Mutations in a minibinder against TsaE

The starting design was a 78-residue helical minibinder modelled against the tRNA threonylcarbamoyladenosine biosynthesis protein TsaE from Flavobacteriales. Nothing was measured experimentally: all structures and binding effects are computational predictions.

Target: MKRYKIKNLDELQAFVKKHKAQFDTPNCFAFKGEMGSGKTTLIQLLLKSFGVNDLQGSPTYAIVNQYYNDSTHKEYYHLDCYRIKNDFEAFDLGLEELFNEKKTIFIEWPEKVMQFLPEETVWITIHHESDDTRTIDIAYEY

Starting design: SLEERIARLLEEQERWLRRRGYSEEDVSIQMRVLRSYAAEGGPPPLTEREAERIRKKGSERFWGLVELFAALAARRAQ

Co-folded model of the target and the binder:
């Protein structure tokens, strides 16, 4: 596990620039953190760094936003599982199938779909420290 | 198909258990329970020792699958 201290937006943008290649792979990236911790902001910065220009914000109501970069022919998914009511609803949406399709998937509130996440899922935890300061923990290893 | 989806979930859970370092005994017990819920909607016959291992070693991931398979079995019985 690696830990990063992020004091402001400039440092967050630098973090994205340094690490974006690790997030631009066919994998599930699960983002844990309390509401307002910066999960959506970080995901949007990552997507923007991948050339996605028509960002729609967090898909809290739609659950899934799909993005496509015409230049690289790469596809990205942004999920917000906050409003998923139970495991049955998640299964009826086919989320376990999506997670196994070798896609690049960014997941907010992964606690709602724990049983469907692949074992190689990368876990990102964002801790709110104070004011603008955040700590980001990334578990690259099992 | 529903059957293929359930089979993939079982395969993924078994891989997850082994990667997390569960003993072969615990993997065997947990997977037998999950297969029983997937097929029958309920647990298999378990010894008291096996039931204790499940209570001690069952993860949130394991119990989430138990609940899902029970719900799917209940839906199919309607």
């Amino acid at each position: 596990m690696k830990r990063y201290k992020i004091k402001n937006l400039d440092e967050l943008q630098a973090f994205v620039k340094k690490h974006k290649a690790q997030f631009d792979t066919p994998n599930c990236f699960a983002f844990k953190g309390e509401m307002g911790s910066g999960k959506t902001t970080l995901i949007q910065l990552l997507l923007k760094s991948f050339g996605v220009n028509d960002l729609q914000g967090s898909p809290t109501y739609a659950i899934v936003n799909q993005y496509y970069n015409d230049s690289t022919h790469k596809e990205y998914y942004h999920l917000d599982c906050y409003r998923i009511k139970n495991d049955f609803e998640a299964f009826d949406l086919g989320l376990e199938e999506l997670f196994n399709e070798k896609k690049t998937i960014f997941i907010e509130w992964p606690e709602k779909v724990m049983q469907f996440l692949p074992e190689e899922t990368v876990w990102i935890t964002i801790h709110h420290e104070s004011d603008d300061t955040r700590t980001i923990d990334i578990a690259y290893e099992y | 198909s529903l059957e293929e989806r359930i089979a993939r979930l079982l395969e993924e859970q078994e891989r997850w258990l082994r990667r997390r370092g569960y003993s072969e005994e615990d993997v065997s017990i947990q997977m037998r329970v999950l297969r029983s819920y997937a097929a029958e909607g309920g647990p298999p016959p378990l010894t008291e020792r096996e039931a204790e291992r499940i209570r001690k070693k069952g993860s949130e991931r394991f119990w989430g699958l138990v609940e899902l398979f029970a719900a799917l079995a209940a839906r199919r019985a309607q």

The binder rested on the target through helices 1 and 4. Its L2, L9, L68 and L72 covered an aromatic patch formed by target F88, F91 and F116, while its R5, R8 and R75 paired with nearby acidic residues. Residues numbered above 78 belong to the target, and all mutations were in the binder.

The first design carried E12H in helix 1. E12 had hydrogen-bonded to the backbone of target E119 and lain near the negative charge of E120. In our computational screen, the mutation was predicted to strengthen binding, and this became the best design so far. H12 rested against target N100. Removing a negative charge from beside an acidic loop probably outweighed the lost hydrogen bond.

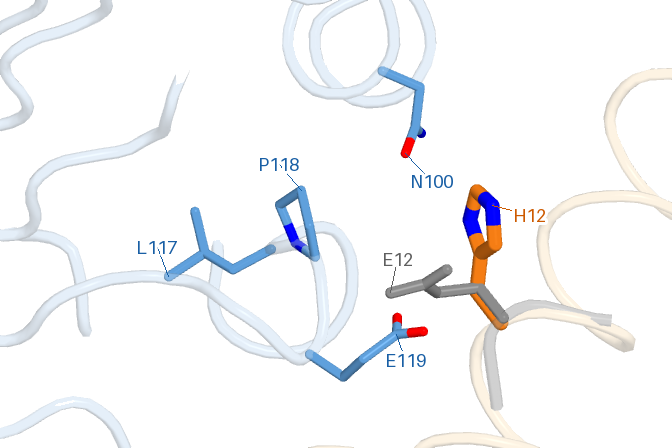
E12H with target N100, L117, P118 and E119, showing the old side chain in gray, the new one in orange and target residues in blue. Each close-up shows one of several predicted models, with close polar atoms joined by dashes; only those that persist from model to model count as bonds in the text.

R61H and L72M were combined in helix 4. R61 had hydrogen-bonded to the backbone of target M114 and L117, and L72 had touched F88 and F91. Per the model, the pair probably lowered affinity, and it was dropped. No reliable bound structure emerged. Histidine may be too short to replace arginine's hydrogen bonds, although L72M could also have contributed.

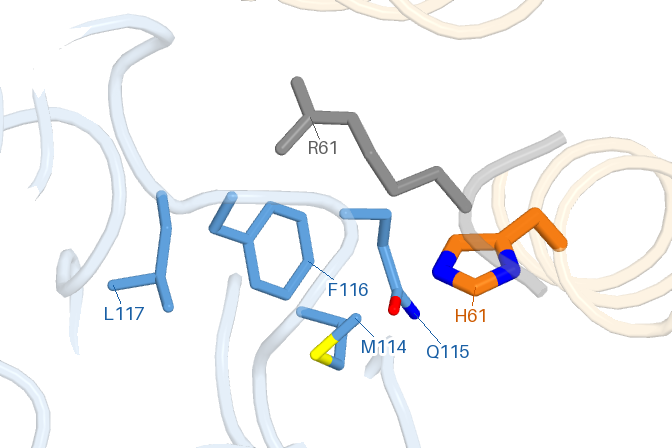
R61H with target M114, Q115, F116 and L117.

The next design paired R5S with L9N. R5 had formed salt bridges with target E96 and E97 and hydrogen-bonded to the F91 backbone, while L9 had lain against F91, E96 and F116. Predicted binding worsened greatly, and both were discarded. The model could not place the binder with confidence. Small polar residues would be expected to give up both the charge pairing and the nonpolar cover over the aromatic patch.

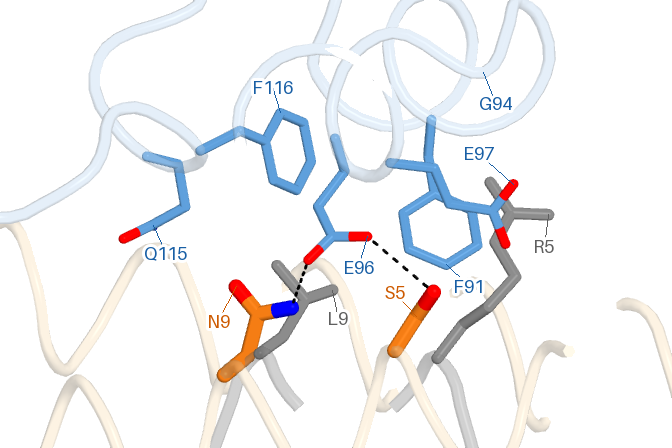
R5S and L9N with target F91, E96, E97 and F116.

G42K altered a loop glycine that had no consistent contact with the target. The modelled result was about level with the best design so far, and the mutation was not kept. K42 also stayed clear of the interface, which probably explains the lack of effect, though binder R19 newly touched target Y142.

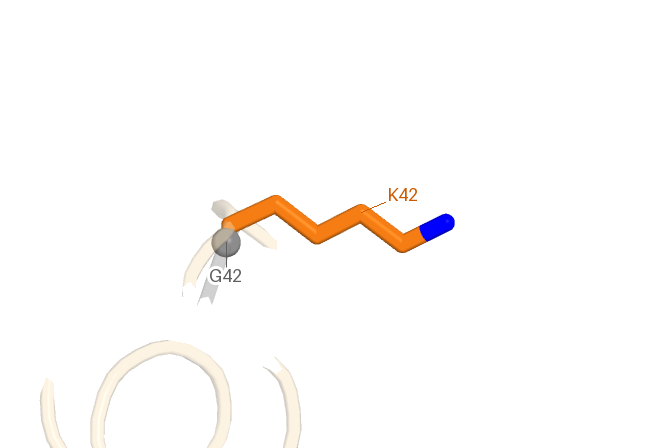
G42K, with no target residue near enough to be drawn.

H12Q and L68F changed both interface helices. H12 had touched target N100, and L68 had sat among D87, F88, F91 and F116. The screen predicted much stronger binding, and both were carried forward. Q12 hydrogen-bonded to N100 and the backbone of F116 and L117, and lay against P118. F68 kept the leucine's neighbours, plausibly filling the aromatic patch more fully. Elsewhere in the binder, R19 gained a hydrogen bond to the target E119 backbone, E67 no longer sat near the like-charged D87, and L72 lost touch with F91. Neither mutation was tested alone, so the credit could not be divided.

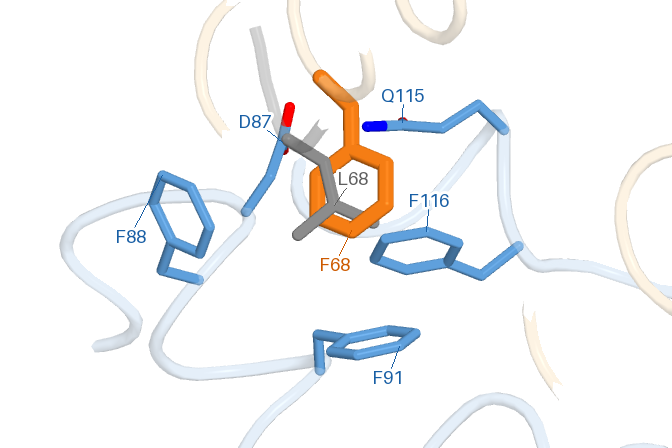
L68F with target D87, F88, F91 and F116.

E60I was then combined with F68Y. E60 had only grazed target M114, whereas F68 had occupied the aromatic patch. According to the model, affinity probably fell sharply, and neither was retained. The binding geometry became uncertain. Tyrosine's hydroxyl may be hard to accommodate among the target's phenylalanines, but an effect of E60I could not be excluded.

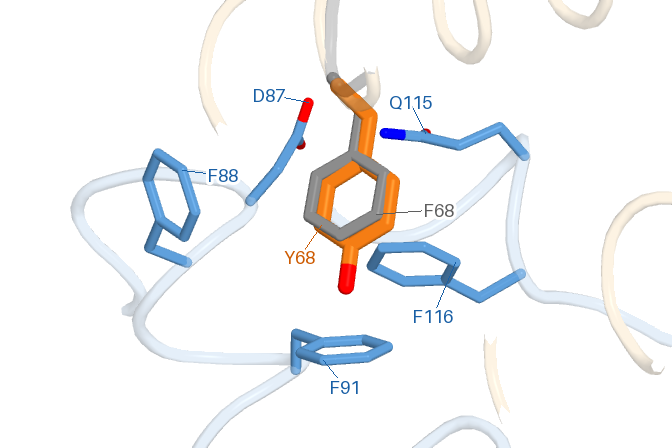
F68Y, overlaid on the earlier design's pose, with target D87, F88, F91 and F116.

R8N and R15L replaced helix 1 arginines that had formed salt bridges with target E97 and E119, respectively. Binding was computed to be far weaker, and the pair was set aside. Neither new residue held a steady contact. Binder R19 picked up a salt bridge with E119, but Q12 lost its hydrogen bonds. Positive charge along this helix therefore seemed to suit the acidic surface opposite.

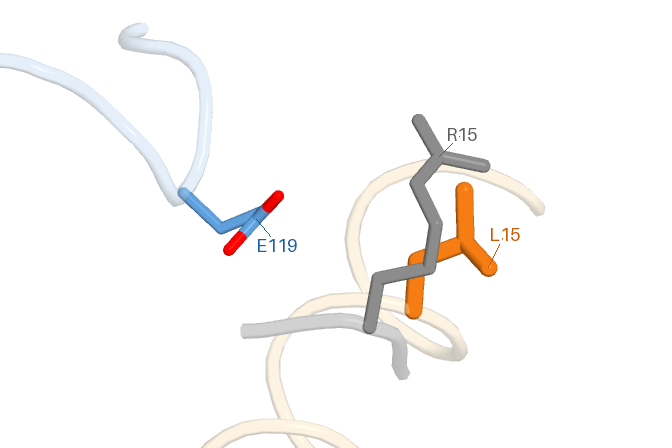
R15L with target E119.

A71S changed a helix 4 alanine that had touched target F88. The prediction showed essentially no change from the best design so far, which stayed in place. S71 still touched F88, suggesting that either small side chain fitted.

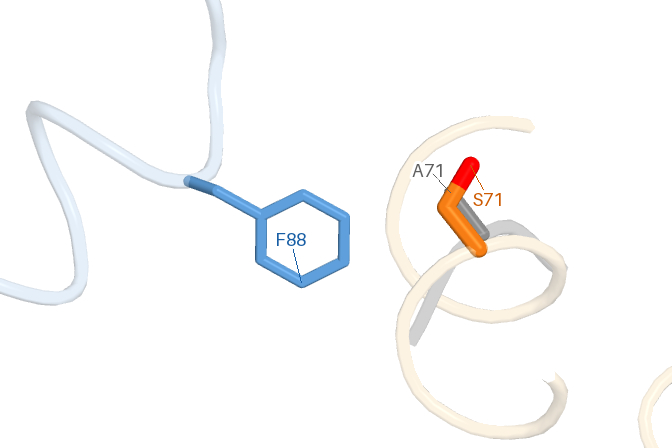
A71S with target F88.

Another design joined R5F to F68Y. R5 had linked target F91, E96 and E97, and F68 had contacted D87, F88, F91 and F116. In the screen, the combination was predicted to weaken binding severely, and it was rejected. It yielded no dependable pose. Phenylalanine cannot form the arginine's salt bridges, and the tyrosine hydroxyl was again a possible burden.

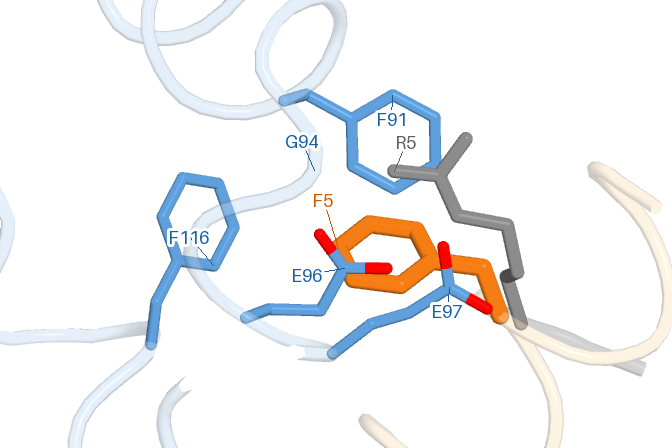
R5F, overlaid on the earlier design's pose, with target F91, E96, E97 and F116.

L9W and R20M both lay in helix 1. L9 had touched target F91, E96 and F116, and R20 had rested on Y142 and hydrogen-bonded to its backbone. The model indicated a probable large loss of affinity, so neither was kept. W9 retained the same neighbours, but M20 left Y142 and only brushed E119. Binder Q12 lost its hold on target F116, L117 and P118, perhaps because the bulky tryptophan shifted the helix.

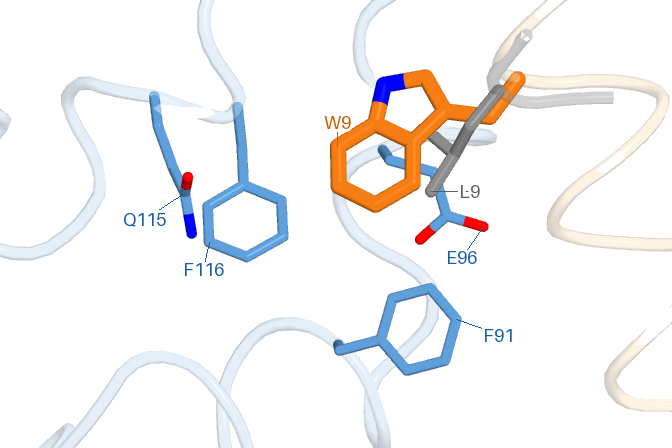
L9W, with the old binder overlaid on the new pose, beside target F91, E96 and F116.

R61L and F68L followed. R61 had bonded to the backbone of target M114 and L117, and F68 had lain in the aromatic patch. Predicted binding dropped steeply, and the pair was discarded. L61 touched M114 and Q115 without hydrogen bonding, while L68 kept the same neighbours with a smaller side chain. Binder Q12 traded its bonds to N100 and F116 for one to the Q115 backbone. Lost polar anchoring and looser packing may both have mattered.

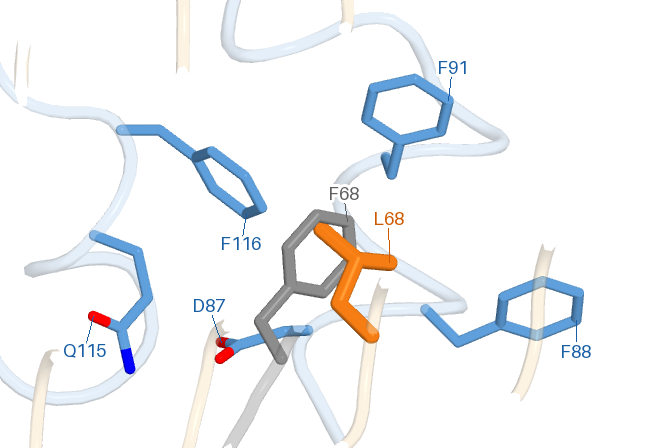
F68L with target D87, F88, F91 and F116.

R61L was next paired with W16L, which replaced a tryptophan lying against target E119. This was a predicted regression from the best design so far and was not adopted. L16 still touched E119, but L61 again lacked the arginine's backbone bonds, and binder R20 lost its bond to target Y142. The decline was smaller than with R61L and F68L, which suggested that F68 mattered more than W16.

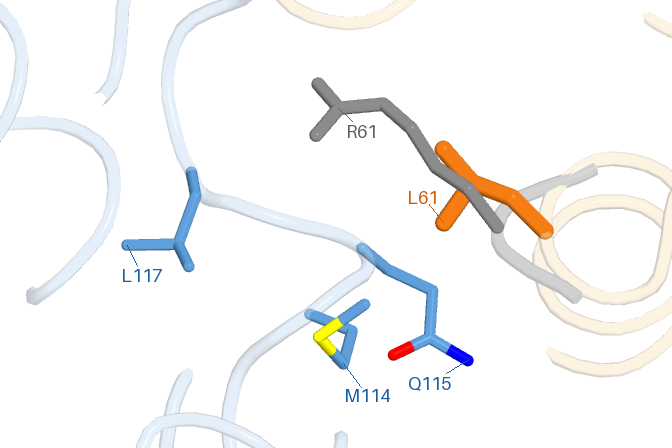
R61L with target M114, Q115 and L117.

L2R replaced a leucine at the start of helix 1 that had rested on target F91. Our screen predicted weaker binding, and the leucine was retained. R2 made only marginal contact with F91. Even beside an acidic surface, nonpolar packing appeared more useful here than added positive charge.

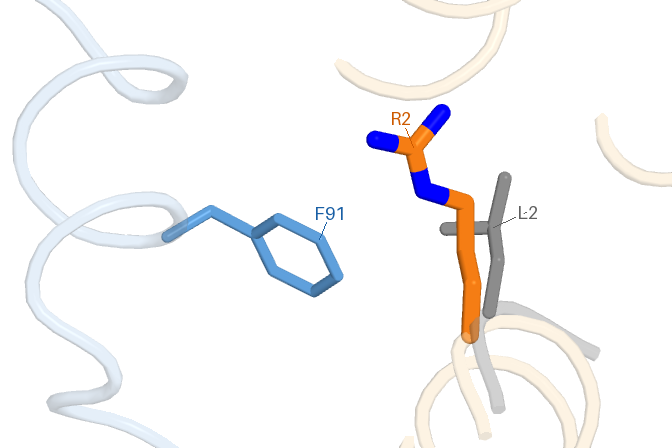
L2R with target F91.

G64N was combined with A71S in helix 4. G64 had scarcely reached target D87 and Q115, and A71 had touched F88. Per the model, the pair probably raised affinity, and it became the best design so far. N64 packed against Q115, and S71 stayed on F88. Because A71S alone had been neutral, the gain most likely came from asparagine filling space that glycine left empty.

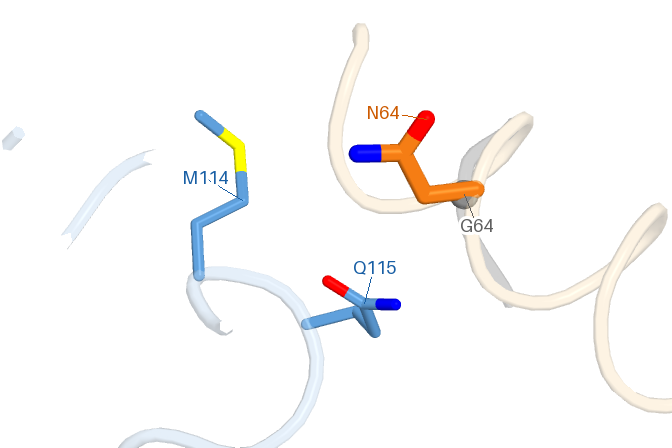
G64N with target M114 and Q115.

L9M and R20K were chemically conservative mutations. L9 had contacted target F91, E96 and F116, and R20 by this stage formed a salt bridge with E141. Modelled binding became much worse, and both were dropped. M9 kept the same partners and K20 kept the salt bridge, so the direct contacts did not explain the loss. As in the design carrying L9W, however, binder Q12 lost its bonds to the F116 and L117 backbone, hinting that leucine's shape helped seat the helix.

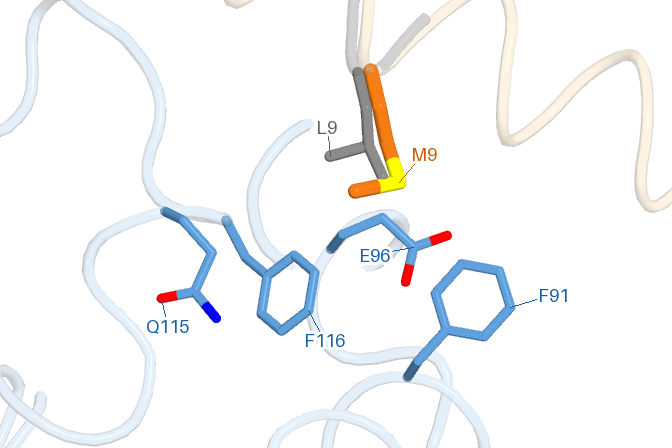
L9M with target F91, E96 and F116.

R5Y was paired with E60D. R5 had engaged target F91, E96 and E97, and E60 had rested on M114. The prediction was a large regression from the best design so far, and neither was kept. No trustworthy complex was obtained. Like serine and phenylalanine, tyrosine lacks the charge to pair with the glutamates, though each replacement of R5 had come with a second mutation.

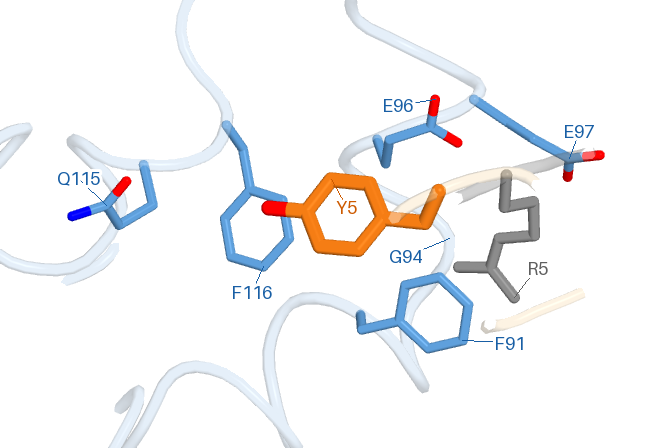
R5Y with target F91, E96, E97 and F116.

The best design overall carried E12Q, G64N, L68F and A71S. It had a confidently modelled interface and was predicted to bind far better than the starting design.

Final design: SLEERIARLLEQQERWLRRRGYSEEDVSIQMRVLRSYAAEGGPPPLTEREAERIRKKGSERFWNLVEFFASLAARRAQ

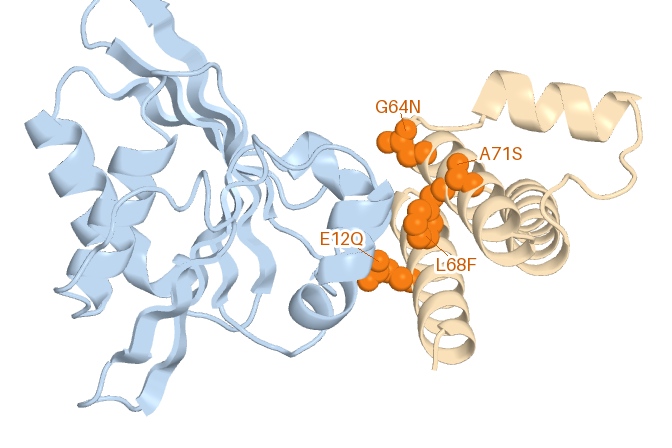
The final complex, with the target in pale blue, the binder in pale orange and side chains that differ from the start as orange spheres.

The predictions favored nonpolar cover over target F88, F91 and F116, supplied by binder L2, L9, F68 and L72. Around it, they favored arginines at binder positions 5, 8, 15 and 20, facing target E96, E97, E119 and E141, with the untested R75 pairing with D92. Along target M114 to P118, they favored Q12 and R61, whose side chains can reach the backbone and hydrogen-bond to it, and N64 against Q115. Position 71 accepted alanine or serine.

The predictions argued against glutamate at position 12 and arginine at position 2. They also disfavored designs that replaced the interface arginines, exchanged L9 for a polar, bulkier or more flexible residue, or put tyrosine or leucine at position 68. Those preferences came from paired mutations and are less certain for any single position.